# Fitting a minibinder to a HicB-like antitoxin

A tryptophan sits on one of the target's strands, in a site it shares with several branched hydrophobic side chains and a scattering of acidic ones. The target is a HicB-like antitoxin domain-containing protein from Hyphomicrobiales, and the binder is a 93-residue minibinder.

Target sequence: MPSAPKKPPGHSWDVYFVYLEDGEDDSMQVEGCWTAEEAIAKARDALNAYAKSDDDKDQFEIVAVIRSDAEI

Starting binder: EVNVKEALITGSSEKLKKKLMKNLKIIYEAIEKADFVLDEASKSSQIFEINGYTVEIYAEYKDDKVTLEAIAKDKNGKIVAEAMQFIRLRYLN

Predicted structure:
Amino acid sequence: MPSAPKKPPGHSWDVYFVYLEDGEDDSMQVEGCWTAEEAIAKARDALNAYAKSDDDKDQFEIVAVIRSDAEI
Amino acid sequence: EVNVKEALITGSSEKLKKKLMKNLKIIYEAIEKADFVLDEASKSSQIFEINGYTVEIYAEYKDDKVTLEAIAKDKNGKIVAEAMQFIRLRYLN
Repeated sequence: MPSAPKKPPGHSWDVYFVYLEDGEDDSMQVEGCWTAEEAIAKARDALNAYAKSDDDKDQFEIVAVIRSDAEI
Repeated sequence: EVNVKEALITGSSEKLKKKLMKNLKIIYEAIEKADFVLDEASKSSQIFEINGYTVEIYAEYKDDKVTLEAIAKDKNGKIVAEAMQFIRLRYLN
């Protein structure tokens, strides 16, 4: 039987951010990125996907990004 | 002028610090050892050897924000950990 599709090439990253509205912090995991900058860009795109206008975009601040597979 | 270690202490929530320390112990230990004093619009780097890893830390102070980037390499030069942290400085009276 063929196995499930494999993960995309690249590393996994945990991206930490705060919402500017209320200062709540949250995180998301981003896959398939070789660099922290790529991971930040994907996280921004995911967060902005729910923006209804340009005024609603970027209502968060990225505060950290960590490779998820780097437990040392 | 900004001391990066002091910026970490005052500019990061305790919740975020604990998450980072849990996941990237050696990188955070290197950041704790780093002694950057940065002027506005300047950057610096320091390299540490910790438990057989080479930890390269890059710091930049610009626009009331400190950006830290850390890369840990094993003895063969393979990158085994990477992190970035962004600390916005605040003035309290």

All structures and outcomes here are computational predictions, and none has been measured. Each step makes one or more swaps in the reference, the best binder so far. Initially, the binder's fifth strand pairs with the target's strand around V63 to R67, while its second helix lies against target Y16 and I66.

## The paired strand and the neighbouring helix

Q: Binder A83, in the fifth strand, packs against target I66. Would you expect A to S at position 83 to loosen the hold?

A: Yes, the predicted hold loosens. Serine only grazes target V63 and A64, and binder E82 loses its backbone hydrogen bond to target R67. A hydroxyl probably suits this hydrophobic spot poorly.

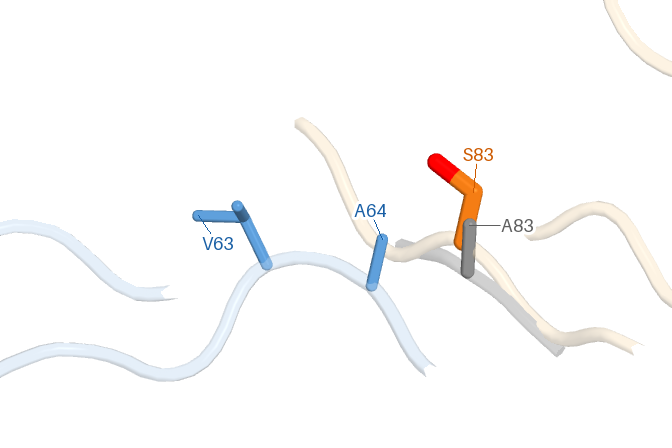
A to S at position 83 near target V63 and A64, with the old binder laid onto the new pose; old side chains are gray, new ones orange and target residues blue. In every panel, a dashed line is a polar contact in that particular model; the description keeps to bonds found in a majority of the models.

Q: Binder L24 rests on target I66 and A70, Y53 rests on I72, and Q85 brushes V63 and A64. Would L to F at position 24, Y to F at 53 and Q to T at 85 make the binder better?

A: Probably not; it looks unchanged. F24 also reaches target R67, F53 keeps I72, and T85 settles against A64, but the extra packing brings no evident gain.

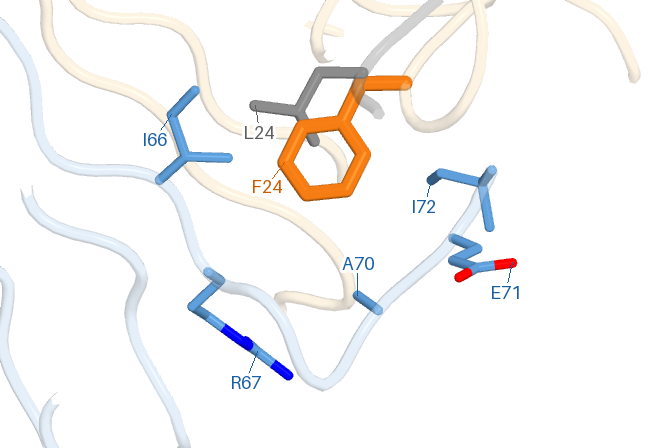
L to F at position 24, with target I66, R67 and A70.

Q: Binder N23, in the second helix, skims target Y16 and A70 to I72. With N to Y at position 23, which way does predicted binding move?

A: Neither way. Tyrosine merely brushes target A70 and I72, apparently trading one loose fit for another.

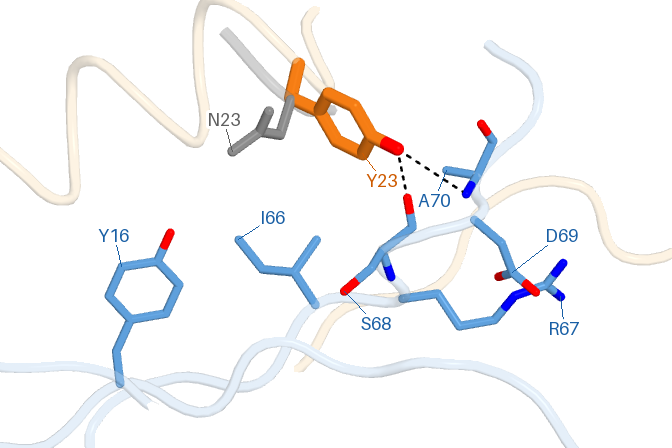
N to Y at position 23, with target Y16, I66 and A70.

Q: Binder K19 touches target Y16 and forms a salt bridge with D25, while I26 and Y53 flank target I72. Would you expect K to L at position 19, I to S at 26 and Y to N at 53 to loosen the hold?

A: No, the modelled hold is much the same. L19 keeps target Y16, S26 keeps a backbone bond to I72, and N53 makes only faint contact. A new hydrogen bond from binder S13 to target D25 may offset the lost bridge.

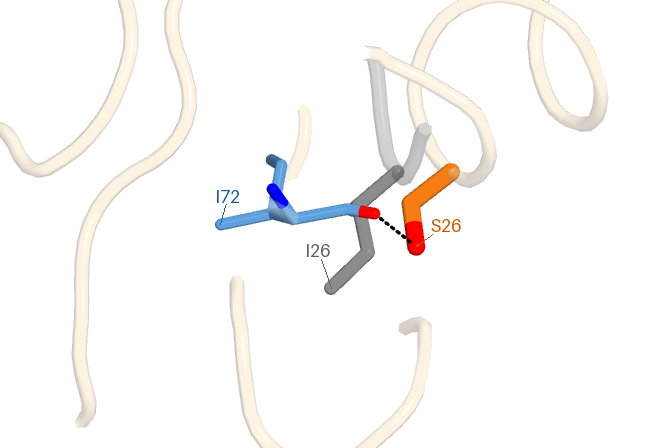
I to S at position 26, beside target I72.

Q: Binder L20 and L24 both lean on target I66, and binder A72 grazes target I72. Would L to T at position 20, L to M at 24 and A to D at 72 improve the design?

A: Probably not; it looks similar. T20 and M24 still cover target I66, which may be why. D72 has no lasting contact, and binder Y53 and A81 leave target I72 at no apparent cost.

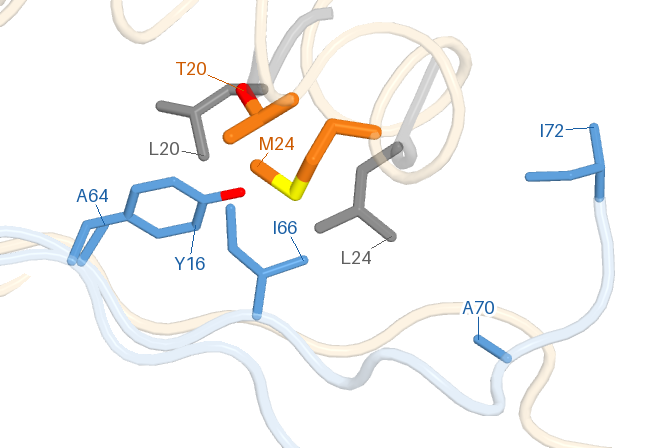
L to T at position 20 and L to M at 24, with target Y16, I66 and A70.

Q: Binder L24 spans target I66 and A70. For L to I at position 24 alone, what is the direction of any predicted change in binding?

A: There is none to speak of. Isoleucine keeps target I66 and gives up A70, suggesting that the latter contact is dispensable.

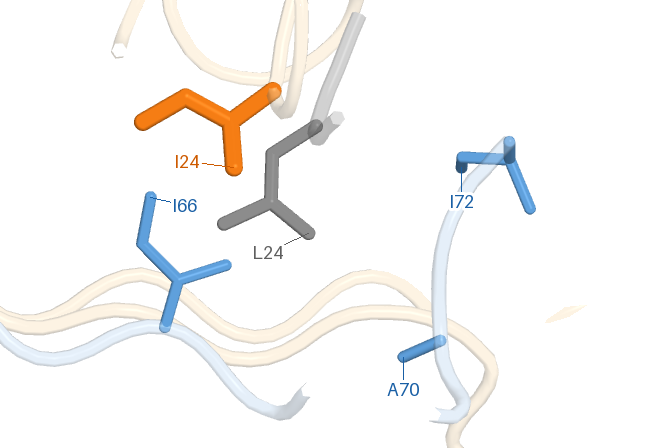
L to I at position 24, with target I66, A70 and I72.

## The strand's ends and the contacts around them

Q: Binder F86 nestles against target I40, I62 and V63, its backbone bonded to V63. Would you expect F to H at position 86 to loosen the hold?

A: Yes, it is predicted to loosen. Histidine instead hydrogen-bonds to target E61, the backbone pairing with V63 disappears, and the binder shifts. A polar ring is probably a poor match for this hydrophobic patch.

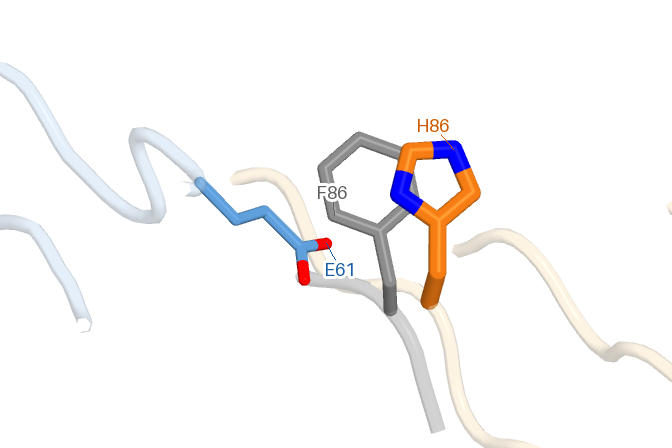
F to H at position 86, with target E61 and the old binder laid onto the new pose.

Q: Binder I26 and A81 touch target I72, while N93 has no steady partner. Would I to T at position 26, A to K at 81 and N to Q at 93 make the binder better?

A: Probably not; the prediction hardly moves. T26 largely releases target I72, while K81 lies along A70 and I72 and bonds to the backbone of R67. Q93 stays free. Gains and losses may cancel.

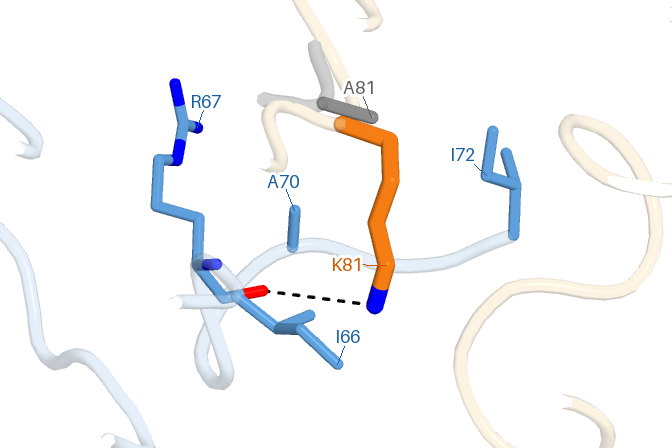
A to K at position 81, with target R67, A70 and I72.

Q: Binder K19 pairs with target D25, Y53 touches I72, and R88 pairs with E61. With K to R at position 19, Y to F at 53 and R to H at 88, which way does computed binding go?

A: It stays about level. R19 bridges to target D14 instead, F53 keeps I72, and H88 touches E61 without a salt bridge. Neither original charge pair seems essential.

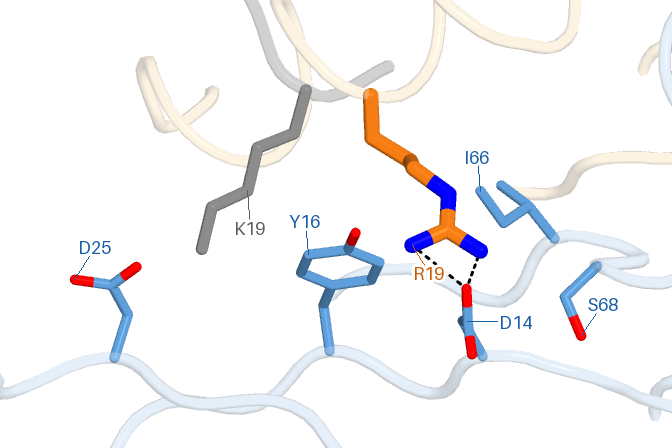
K to R at position 19, with target D14, Y16 and D25.

Q: Binder L20 sits against target I66. Would you expect L to I at position 20 to loosen the hold?

A: No, the expected hold is unchanged. Isoleucine meets the same residue, so the precise branching seems to matter little.

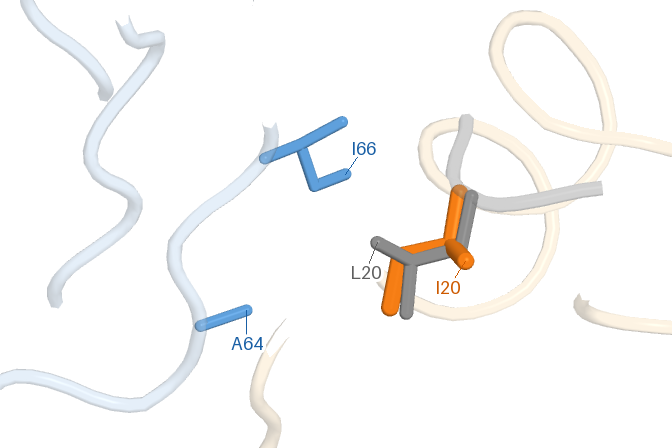
L to I at position 20, with target A64 and I66.

Q: Binder E82 lies against target W13 and holds R67 by both a salt bridge and a backbone bond. Would E to Y at position 82 make the binder better?

A: Probably not; it looks worse. The binder shifts, with Y82 now against target I40 and V65 and its backbone bonded to V65. Losing the charge pair while adding bulk may push the strand out of register.

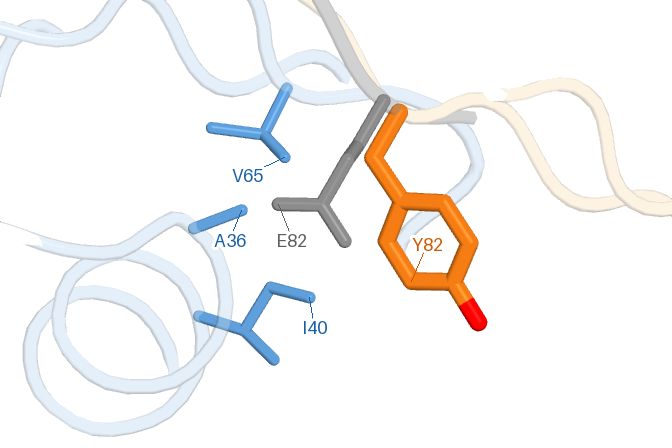
E to Y at position 82, with target A36, I40 and V65 and the old binder laid onto the new pose.

## The second helix and the binder's sheet

Q: Binder N23 still only skims target Y16 and A70 to I72. For N to R at position 23, which way does predicted binding move?

A: Upward, and this becomes the reference. Arginine forms a salt bridge with target D14, packs against I66, and hydrogen-bonds to Y16 and the backbone of S68 and A70. Its length and positive charge probably reach partners that asparagine and tyrosine cannot engage.

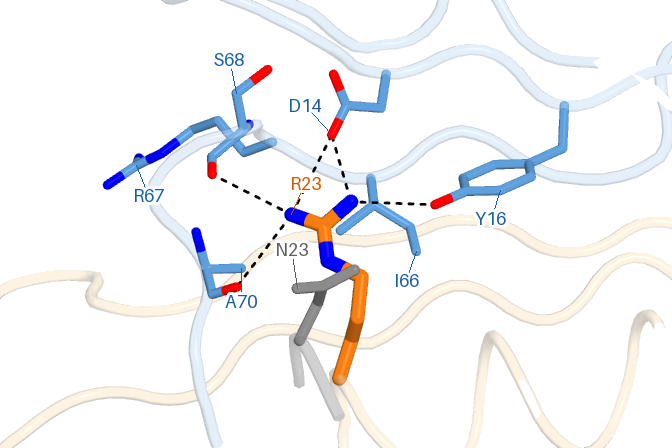
N to R at position 23, with target D14, Y16, I66, S68 and A70.

Q: Binder K65 and E69, in the fourth strand, have no steady partners, and Q85 brushes target V63 and A64. Would you expect K to I at position 65, E to R at 69 and Q to L at 85 to loosen the hold?

A: No, the predicted hold tightens, and all three carry forward. R69 forms a salt bridge with target E37, I65 stays out of contact, and L85 touches lightly. The charge reversal is a plausible cause, but no swap is tested alone.

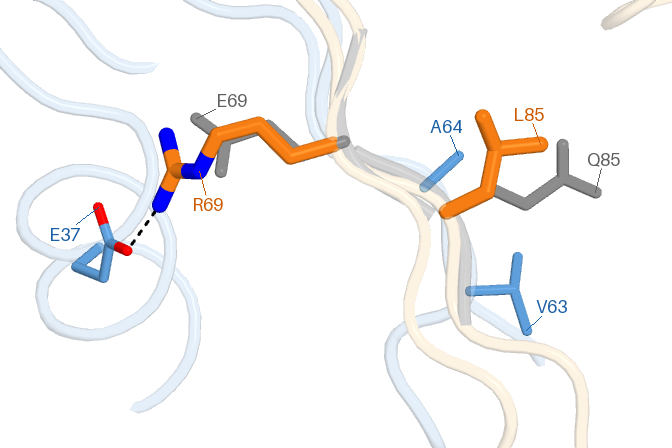
Q to L at position 85 and E to R at 69, with target E37, V63 and A64.

Q: Binder L24 and A83 meet target I66, and M84 rests on A36. Would L to D at position 24, A to F at 83 and M to A at 84 improve the design?

A: Probably not; it looks worse. D24 almost leaves target I66, F83 stays on it, and A84 loses A36 while keeping its backbone bond to V65. Charge beside a hydrophobic residue, crowding or lost packing could each contribute.

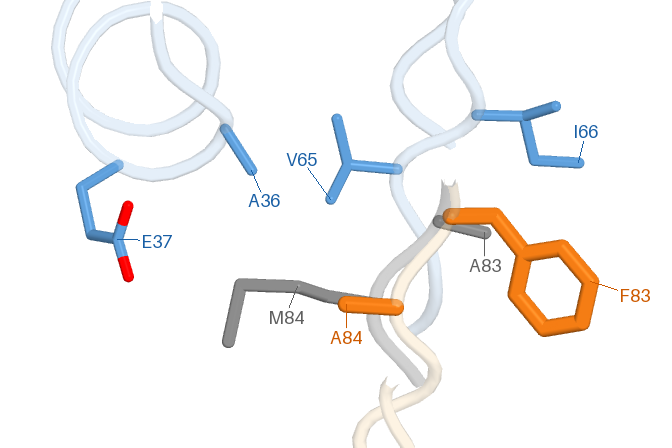
M to A at position 84 and A to F at 83, with target A36, V65 and I66.

Q: Binder L16 now touches target D25 and V63, while L24 and A83 touch I66. With L to W at position 16, L to V at 24 and A to F at 83, which way does modelled binding go?

A: Downward. All three keep their partners, so their contacts explain little, though binder I79 loses its bond to target R67. F83 appears in both this setback and the previous one, which hints at crowding without proving it.

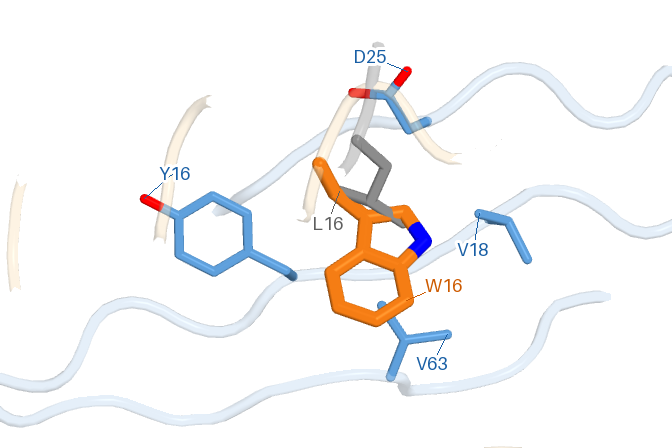
L to W at position 16, with target Y16, D25 and V63.

Q: Binder R23 engages target D14, Y16 and I66, I65 is free, and L85 grazes V63 and A64. Would you expect R to N at position 23, I to K at 65 and L to Q at 85 to loosen the hold?

A: Yes, the computed hold loosens, even with R69 retained. N23 only brushes target A70 and E71, while the other two positions change little in their contacts. Losing R23 is the likeliest cause, given its benefit alone.

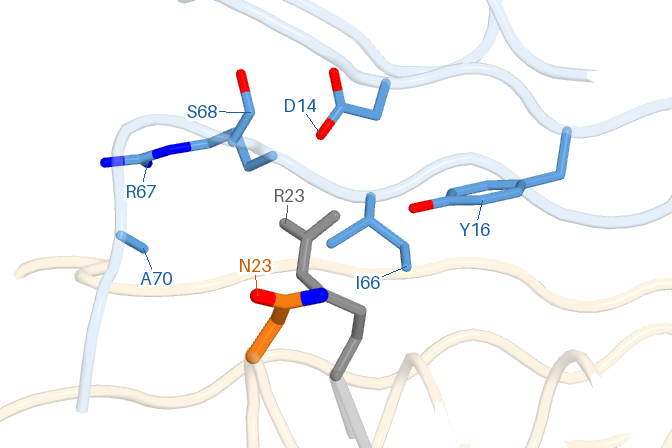
R to N at position 23, with target D14, Y16 and I66.

## The hydrophobic patch, the loops and the helix

Q: Binder F86 covers target I40, I62 and V63. Would F to L at position 86 make the binder better?

A: Probably not; it looks unchanged, so phenylalanine stays. Leucine gives up target I40 and I62 but keeps both packing and backbone pairing with V63. Set beside histidine, this suggests that hydrophobic character matters more than a ring.

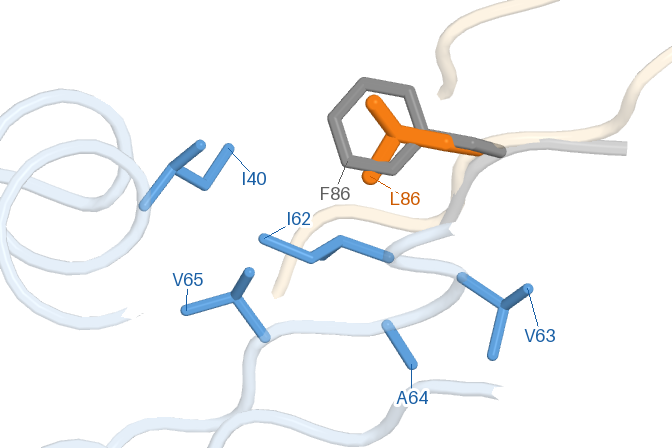
F to L at position 86, with target I40, I62 and V63.

Q: Binder S12, N51 and D74 lie in loops without steady target contact. With S to I at position 12, N to D at 51 and D to N at 74, which way does predicted binding move?

A: Upward, and the trio joins the reference. None gains a lasting contact, although binder R23 trades its hydrogen bond to target Y16 for one to the backbone of R67. The contacts leave this gain unexplained.

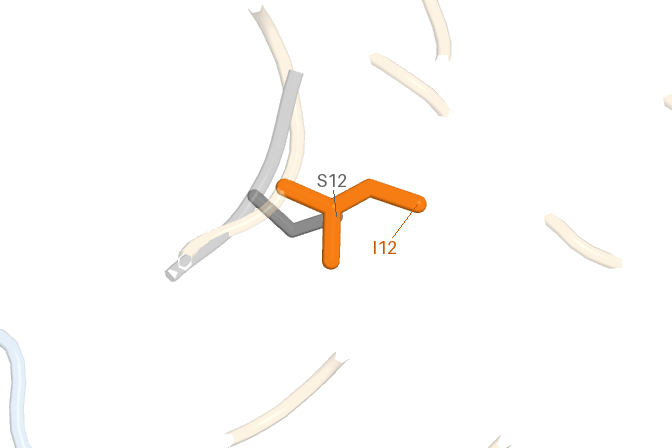
S to I at position 12, with no target residue near enough to draw.

Q: Binder R23 holds target D14, I66 and R67, while binder A72 and I79 graze target I72 and R67 respectively. Would you expect R to L at position 23, A to V at 72 and I to V at 79 to loosen the hold?

A: Yes, it loosens in the prediction. L23 only skims target I66 and I72, V72 has no steady contact, and V79 still grazes R67. Leucine cannot supply arginine's polar bonds, a likely reason, though the valines may contribute.

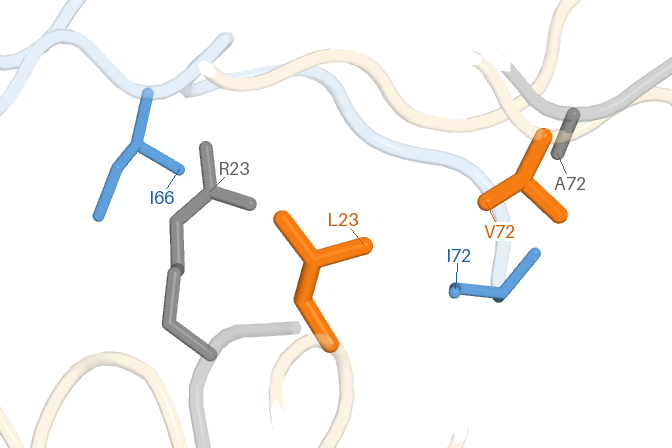
R to L at position 23 and A to V at 72, with target I66 and I72 and the old binder laid onto the new pose.

## What this target wants

The best design carries I12, R23, D51, I65, R69, N74 and L85. It is predicted to bind far better than the starting binder, with a confidently modelled interface.

Final binder: EVNVKEALITGISEKLKKKLMKRLKIIYEAIEKADFVLDEASKSSQIFEIDGYTVEIYAEYKDDIVTLRAIAKNKNGKIVAEAMLFIRLRYLN

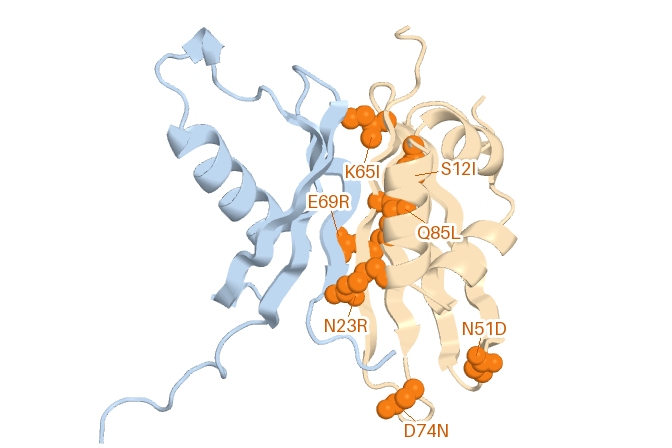
The final complex, with the target pale blue, the binder pale orange and side chains that differ from the start as orange spheres.

The predictions favor a binder strand that stays paired with target V63, V65 and R67. Along it, they favor glutamate at 82 beside target W13 and R67, alanine at 83 against I66, and phenylalanine or leucine at 86 against V63. Methionine at 84 covers target A36, though its contribution is not isolated.

On the helix, arginine at 23, reaching target D14 and nearby backbone, is the best-supported gain. Hydrophobic side chains at 20 and 24 suit the surface around target I66, with some freedom of shape. Arginine at 69 complements target E37, although its benefit appears only within a group of swaps. Binder residues around target I72 tolerate considerable change.

The predictions argue against tyrosine at 82, serine at 83, histidine at 86 and giving up arginine at 23. With less certainty, they also disfavor bulk at 83 and an acidic side chain at 24.